Interviewer: The target is the Holliday junction resolvase RusA: MTEIAFTIPGTPIAKGRPRFARRGNYVTAYTPKKTANYESLVRIYASQAMQGVSVIDGAVSVSICLYVAPPASWPKKKRLSALNGEIYPTSRPDAENIAKAINDACNALVWADDSQIVDQFVSKRYSESARAVVQVRAL

The starting nanobody, numbered sequentially like the target, is: QVQLVESGGGLVQPGRSLRLSCAASGYGFGYAYMAWYRQAPGKQRELVASINDLGSPFYADSVKGRFTISRDNGKNTVYLQMNSLKPEDTAVYYCNVDADDYWGQGTQVTVSS

Predicted structure:
């Protein structure tokens, strides 16, 4: 039974839509820079967690806990309520879009393909320390 | 950053029990993942047990049925009840939160006749 866990530091970034650039007579699709940078960061921490562990080839259960900092513009009382778990982050980016960026980055690294994910749990909360905490269990 | 204080280790005879505690501080409200790892001399640190924010535990095969992990979110504290201890459980036990790079000093568990 295998469990892998890792934390990606920094503000979680949602999966952005592909962008397109013309190169002569061809159109080339590319991932937006913000998304590509975040997915690279995810791969670094996932790779460290996977040292000595084979890519999981069966069903997995994935839990992702997202932490975002409260807006700096909020009054101190409101910020403290957010940090105490009394206010929830209900603005963009959407938790599911952040989870997609993390899952895409883990393809061919933690598991072979997203189809292996049979349980997906995602939450988003305020914290002093912006981060994403990822836990993967081989079932 | 995060501070972790492990306690509860000691020298015990095989078949006895110990309860480890770890208090975590530094992130404020709650932790998504709390875990116990152990490291014996000359070996790599290994996951012993974990518990997520839903209260769902995981156990390494070597300890399943003998060890129980639990957490008290009000105190940001994780516990490891270790029953039926064996000499191969001898190690420094470390707690970890959110699978982060921060580690405490650990607590020594020695199981010996």
């Amino acid at each position: 039974m295998t469990e892998i866990a890792f934390t990606i530091p920094g503000t979680p970034i949602a999966k952005g839509r592909p962008r397109f650039a013309r190169r002569g007579n061809y159109v080339t699709a590319y991932t937006p820079k913000k998304t590509a940078n975040y997915e690279s960061l995810v791969r670094i921490y996932a790779s460290q967690a996977m040292q000595g562990v084979s890519v999981i080839d069966g069903a997995v259960s994935v839990s992702i806990c997202l932490y975002v900092a409260p807006p700096a513009s909020w009054p101190k009382k409101k910020r403290l309520s957010a940090l105490n778990g009394e206010i929830y982050p209900t603005s963009r980016p959407d938790a599911e879009n952040i989870a997609k960026a993390i899952n895409d980055a883990c393809n061919a690294l933690v598991w072979a393909d997203d189809s292996q994910i049979v349980d997906q749990f995602v939450s988003k909360r305020y914290s002093e320390s912006a981060r994403a905490v990822v836990q993967v269990r081989a079932l | 950053q995060v501070q972790l204080v492990e306690s509860g280790g000691g020298l015990v005879q095989p078949g006895r029990s110990l309860r480890l505690s770890c208090a975590a501080s530094g992130y404020g409200f709650g932790y998504a993942y709390m875990a116990w790892y152990r490291q014996a001399p000359g070996k790599q640190r290994e996951l012993v047990a974990s518990i997520n924010d839903l209260g769902s535990p995981f156990y390494a095969d070597s300890v399943k049925g003998r060890f129980t992990i639990s957490r008290d979110n009000g105190k940001n504290t994780v516990y490891l009840q270790m029953n039926s201890l064996k000499p191969e459980d001898t190690a420094v036990y470390y707690c970890n939160v959110d699978a982060d790079d921060y580690w405490g000093q650990g607590t020594q568990v020695t199981v010996s006749s």

Designer: All structures and binding effects here are computed predictions, not measurements.

Interviewer: The first step makes F29->Q, Y31->F and L54->G in the binder. F29 rests on target N84, while Y31 and L54 graze target Y67 and F121, respectively. What happens?

Designer: Computed binding holds level, so the starting design remains the parent sequence, the one we build on. Q29 lies against target L83, N84 and G85 and hydrogen-bonds to the Y126 backbone. Hydrogen bonds to target Y67 and Q135 disappear elsewhere, perhaps cancelling that gain.

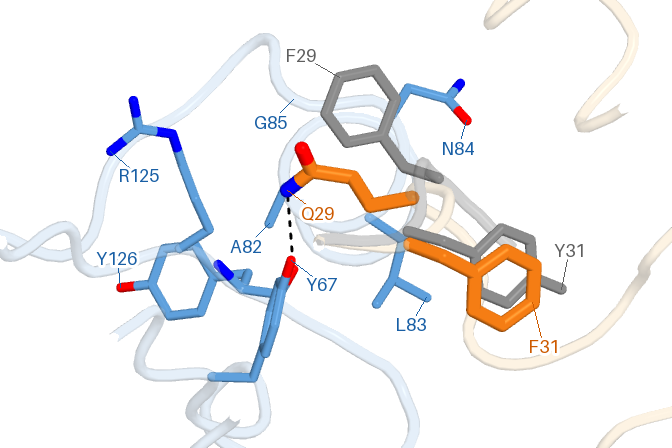
F29->Q and Y31->F near target Y67, N84 and Y126, with old side chains gray, new ones orange and target residues blue. Each close-up shows one of several predicted models, with close polar atoms joined by dashes; the text counts only contacts that most of the models share.

Interviewer: What about F29->W, A32->V and D98->H? Besides F29 on target N84, A32 sits against target C65, Y67 and V133, and D98 forms a salt bridge with target R131.

Designer: Computed binding goes down sharply, with no reliable placement of the nanobody. Losing the negative charge or crowding position 32 could explain it, but the substitutions cannot be separated.

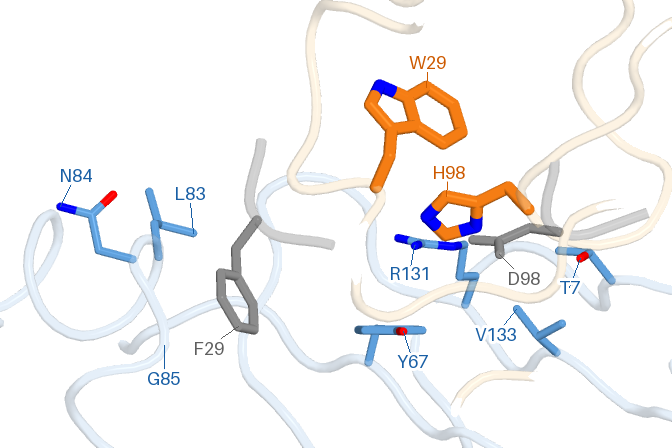
D98->H and F29->W overlaid on the parent pose, near target T7, N84 and R131.

Interviewer: Next come G26->S, F58->I and D100->W. G26 skims target E128, F58 covers target M1, T2 and E3, and D100 has no lasting partner.

Designer: There is a large drop in computed binding. I58 meets target M1, E3 and R137, and W100 reaches target T7, P9 and R131, but the binder loses its hydrogen bonds to Y67 and Q135. The new contacts may come at the cost of the overall fit.

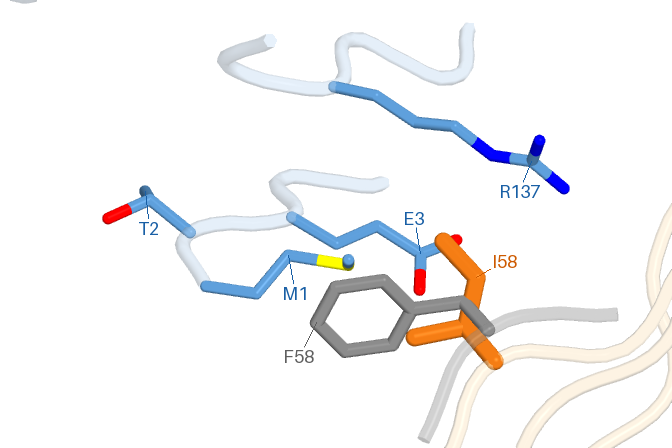
F58->I beside target M1, T2, E3 and R137.

Interviewer: And F29->S, G30->S and D53->F? F29 contacts target N84, G30 brushes target R131, and D53, in CDR2, only just reaches target C65 and S123.

Designer: Computed binding goes up, and this becomes the parent sequence. F53 spreads across the target's strand residues S63, I64, C65, F121 and S123, while both new serines make only faint contact. An aromatic ring plausibly suits that uncharged patch better than a carboxylate, although its contribution is not isolated.

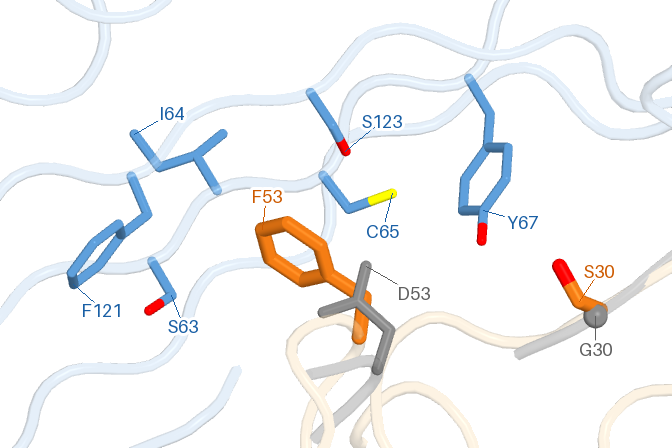
D53->F and G30->S with target S63, C65, Y67, F121 and S123.

Interviewer: Then Y31->F, Y33->R and D100->T. Y31 grazes target Y67 and R131, Y33 hydrogen-bonds to target E3 and leans on A5 and Q135, and D100 is still unengaged.

Designer: Again computed binding goes up, and all three substitutions carry forward. R33 forms a salt bridge with target E3, so charge pairing is a likely contributor, whereas F31 and T100 hardly touch the target. CDR1 also gains hydrogen bonds, from Y27 to the target E128 backbone and from S29 to target S127.

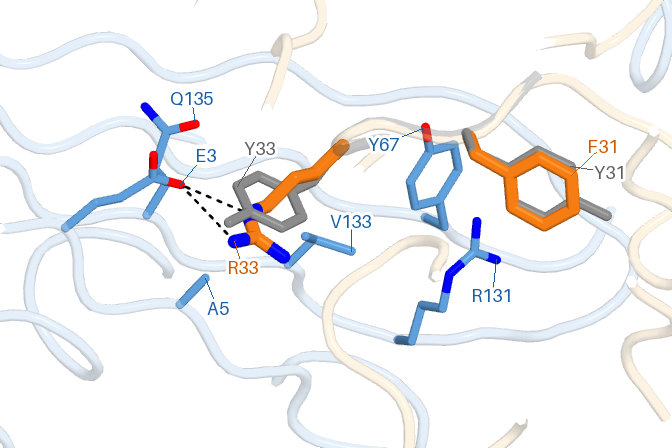
Y33->R and Y31->F with target E3, A5, Y67 and Q135.

Interviewer: How do Y27->N, F31->W and D98->M fare? Y27 lies on target S129 and R131, F31 skims target Y67 and R131, and D98 pairs with that same arginine.

Designer: Computed binding goes down steeply, and no convincing complex emerges. Methionine cannot keep the salt bridge and asparagine offers less packing surface than tyrosine, so either loss may matter.

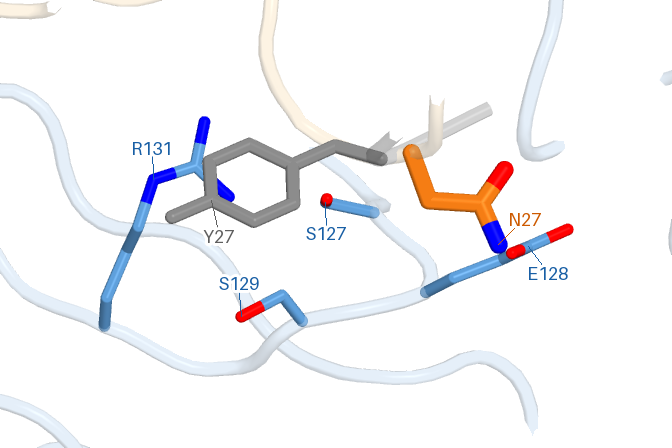
Y27->N overlaid on the parent pose, beside target S127, E128, S129 and R131.

Interviewer: Take S30->A, F58->Y and D98->L. S30 lightly touches target Y67 and R131, F58 covers the target's N-terminus, and D98 engages target T7, R131 and V133.

Designer: Computed binding falls a long way, leaving the arrangement uncertain. The first two substitutions are chemically modest, so suspicion falls on leucine, which resembles aspartate in shape but offers target R131 no opposing charge.

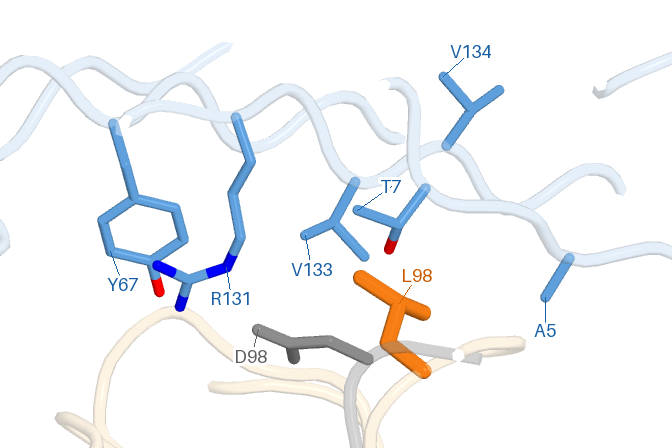
D98->L overlaid on the parent pose, near target T7, R131 and V133.

Interviewer: What of G26->S, F31->Y and S56->G? G26 now has no stable contact, F31 brushes target Y67 and R131, and S56 hydrogen-bonds to target R137 through both backbone and side chain.

Designer: Computed binding goes down. G56 keeps only the backbone bond, and Y31 grazes target Y67. Binder Y27 also loses its hydrogen bonds to target S127 and E128, so the missing hydroxyl and a shifted CDR1 are both possible causes.

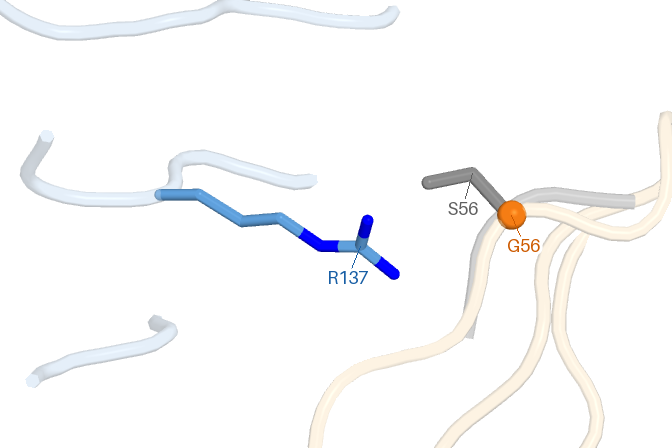
S56->G beside target R137.

Interviewer: Now G28->Y, F58->I and D98->W. G28 skims target L83 and E128, F58 rests on target M1 through E3, and D98 bridges to target R131.

Designer: Computed binding goes down heavily, without a trustworthy pose. Histidine, methionine, leucine and tryptophan at position 98 have all accompanied this result. That suggests the aspartate matters, though it never changes alone.

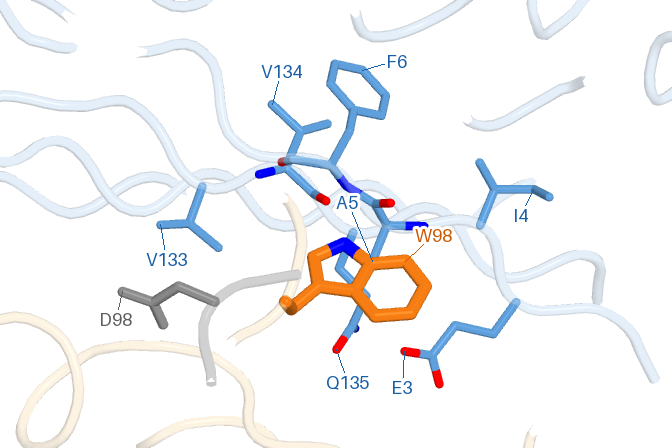
D98->W overlaid on the parent pose, near target A5, F6 and V133.

Interviewer: And G26->A, S50->A and L54->I? G26 has no regular partner, S50 hydrogen-bonds to target E3, and L54 leans on target F121.

Designer: This step sends computed binding down. A50 merely brushes target E3 and R137, I54 loses steady contact, and binder S29 lets go of target S127. Removing a hydroxyl and moving a side-chain branch may be enough to loosen CDR2.

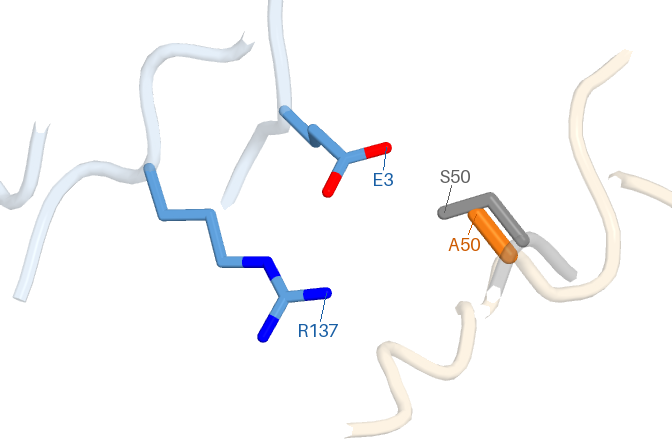
S50->A with target E3 and R137.

Interviewer: Suppose neighbors change together: G26->S, Y27->L and G28->Y. G26 is unengaged, Y27 runs along target S127 to S129 and R131, and G28 grazes target L83 and E128.

Designer: Computed binding goes far down, and the nanobody finds no dependable position. Glycine allows backbone shapes that other residues resist, so replacing both at once might strain CDR1. Tyrosine could also fit poorly at 28.

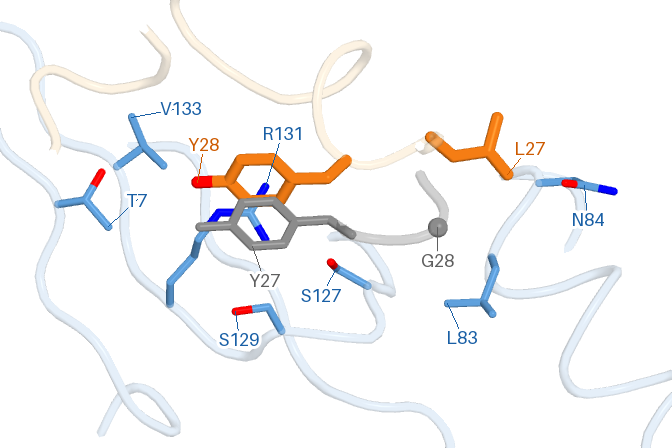
Y27->L and G28->Y overlaid on the parent pose, near target L83, S127, S129 and R131.

Interviewer: What about Y27->L with R33->W and F53->T? Y27 lies on target S129 and R131, R33 pairs with target E3, and F53 covers target S63 and C65.

Designer: Computed binding is about unchanged, and the parent sequence stays. L27 retains the tyrosine's packing partners, W33 hydrogen-bonds to target E3 and contacts A5 and Q135, and T53 scarcely reaches the target. New hydrogen bonds from binder S30 and N52 to target R131 and Q135 may offset the losses. Leucine at 27 thus seems tolerable, at least in this company.

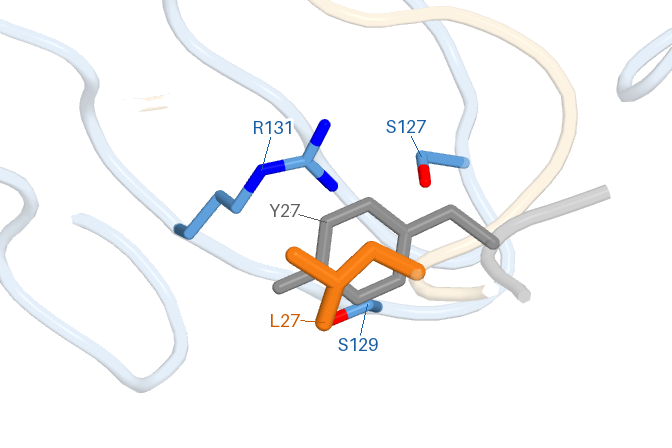
Y27->L beside target S127, S129 and R131.

Interviewer: Then Y27->L with S29->F and F53->E? Y27 and F53 start with those same contacts, and S29 hydrogen-bonds to target S127.

Designer: Here computed binding goes down sharply, with no credible docking. Phenylalanine removes the hydroxyl at 29, and glutamate brings charge to an uncharged patch. Yet the starting design accommodates F29 and an acidic D53, so the combination, or glutamate's extra length, may be responsible.

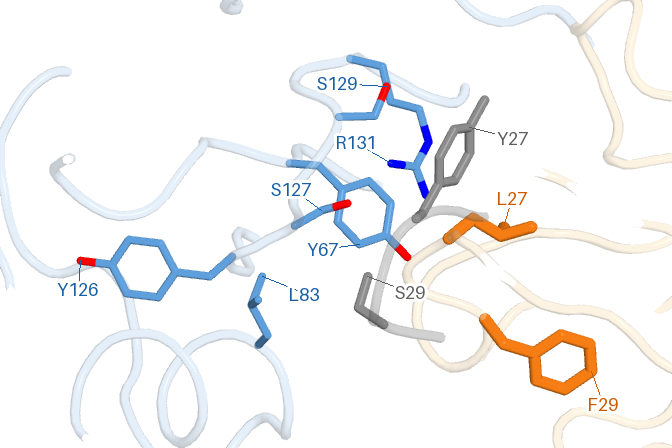
Y27->L and S29->F overlaid on the parent pose, near target Y67, L83, S127 and R131.

Interviewer: Consider G28->R, L54->T and P57->R. G28 skims target L83 and E128, L54 rests on target F121, and P57 brushes target R137.

Designer: Computed binding goes up, giving a new parent sequence. R28 lies along the target's helical L80 and L83, hydrogen-bonds to N84, and bonds through its own backbone to target E128. T54 keeps the F121 contact, R57 remains peripheral, and binder Y27 gives up its backbone bonds. Arginine's long stem and polar tip plausibly suit that helix, though the gain belongs to the whole set.

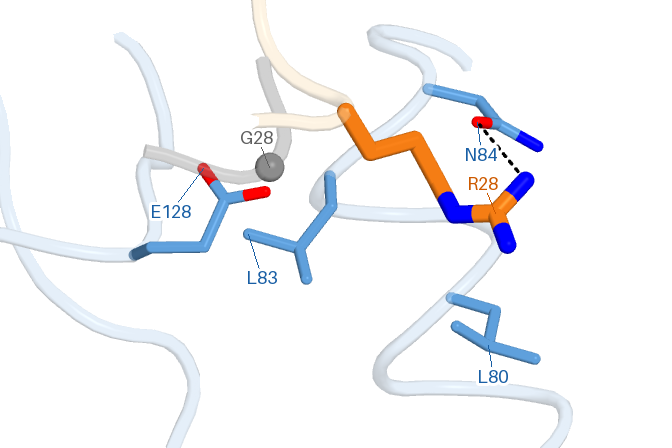
G28->R with target L80, L83, N84 and E128.

Interviewer: What follows from S29->D, F53->W and A99->R? S29 hydrogen-bonds to target S127 and E128, F53 fills the patch around target C65, and A99 sits on target A5 and F6.

Designer: A large fall in computed binding, with no clear pose. Aspartate could repel target E128, while tryptophan and arginine could be too bulky for their sites.

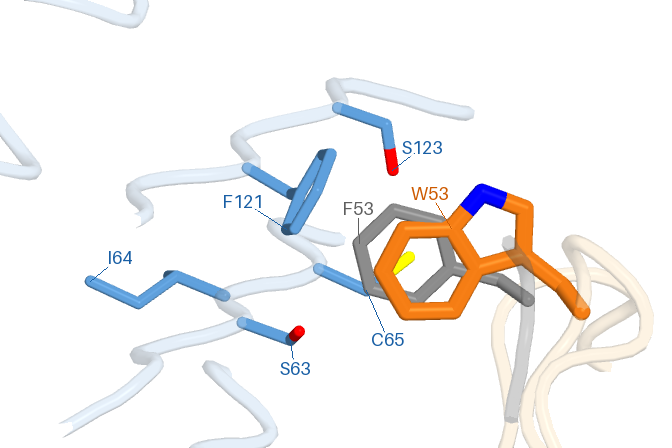
F53->W overlaid on the parent pose, against target S63, I64, C65, F121 and S123.

Interviewer: And Y27->W, S50->L and N52->A? Y27 now contacts target E128 and S129, S50 bonds to target E3, and N52 rests on target Q135.

Designer: Computed binding goes down greatly, and the contacts cannot be read reliably. Leucine would put a larger, nonpolar group where a hydroxyl meets the target's carboxylate, which is one possible cause among the three.

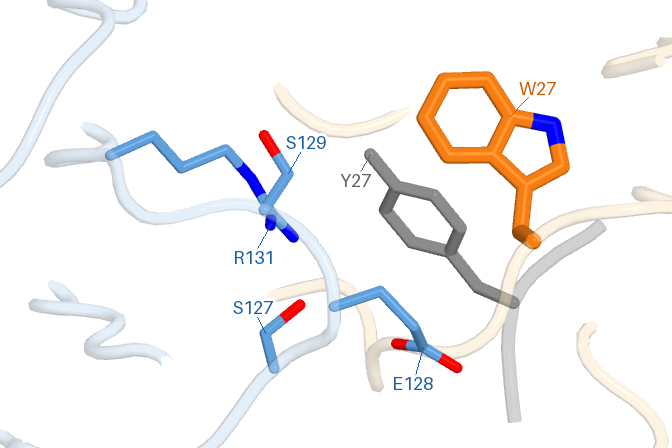
Y27->W overlaid on the parent pose, beside target S127, E128, S129 and R131.

Interviewer: How about Y27->A, R57->S and F58->M? Y27 lies against target E128 and S129, R57 grazes target R137, and F58 covers target M1 and E3.

Designer: Computed binding drops steeply, without a well-defined complex. Removing both aromatic rings may take away too much packing at once.

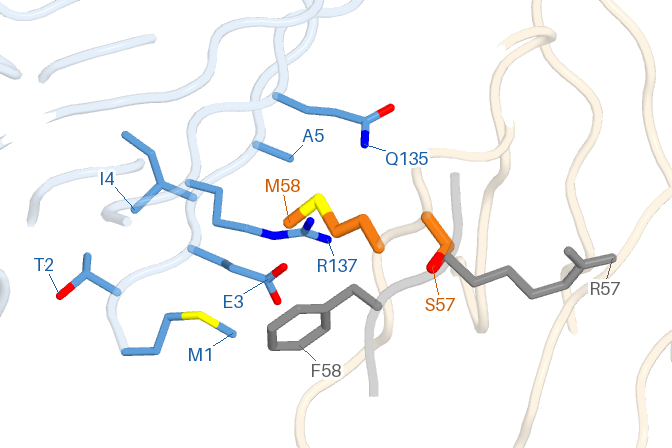
F58->M and R57->S overlaid on the parent pose, near target M1, E3 and R137.

Interviewer: What happens with S30->F, T54->S and S56->R? The S30 backbone bonds to target Y67, T54 touches target F121, and S56 bonds to target R137.

Designer: Computed binding goes down by a wide margin, and no pose is dependable. Arginine at 56 would face another positive charge, and phenylalanine might crowd position 30, but both explanations are inferences.

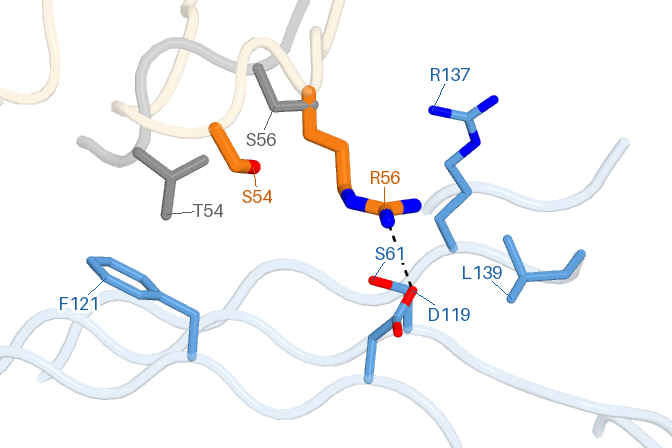
S56->R and T54->S overlaid on the parent pose, near target D119, F121 and R137.

Interviewer: Which design is best overall?

Designer: The one carrying G28->R, F29->S, G30->S, Y31->F, Y33->R, D53->F, L54->T, P57->R and D100->T. Its computed binding is far above the start's, and its interface is predicted with confidence. Its sequence is: QVQLVESGGGLVQPGRSLRLSCAASGYRSSFARMAWYRQAPGKQRELVASINFTGSRFYADSVKGRFTISRDNGKNTVYLQMNSLKPEDTAVYYCNVDATDYWGQGTQVTVSS

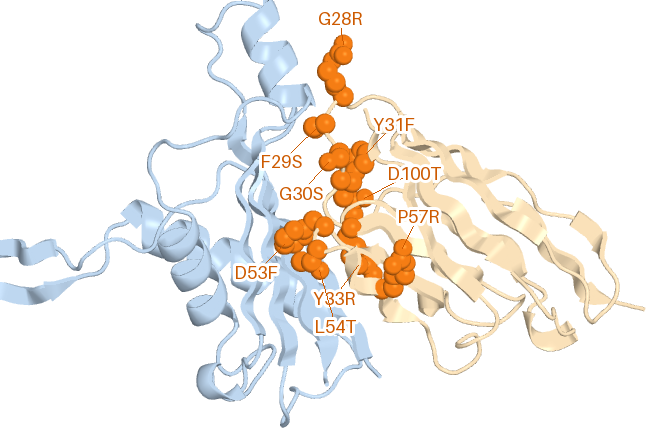
The final complex, with the target pale blue, the binder pale orange and side chains that differ from the start as orange spheres.

Interviewer: So what does this target want from a binder?

Designer: The predictions favor complementary charges on the target's strands, with binder D98 facing R131 and binder R33 facing E3, although tryptophan at 33 appears workable. They favor small hydroxyl side chains at binder 29, 50 and 56, for hydrogen bonds to target S127, E3 and R137, respectively. For packing, they favor phenylalanine at 53 on the patch around target C65, phenylalanine at 58 over the target's N-terminus, arginine at 28 along the helix, and tyrosine or perhaps leucine at 27. The alanines at 32 and 99 sit close against the strands and probably need to stay small.

They disfavor replacing binder D98, stripping away those hydroxyls, or placing like charges beside target E128 and R137. Because every step combines substitutions, each preference is an inference about predicted binding.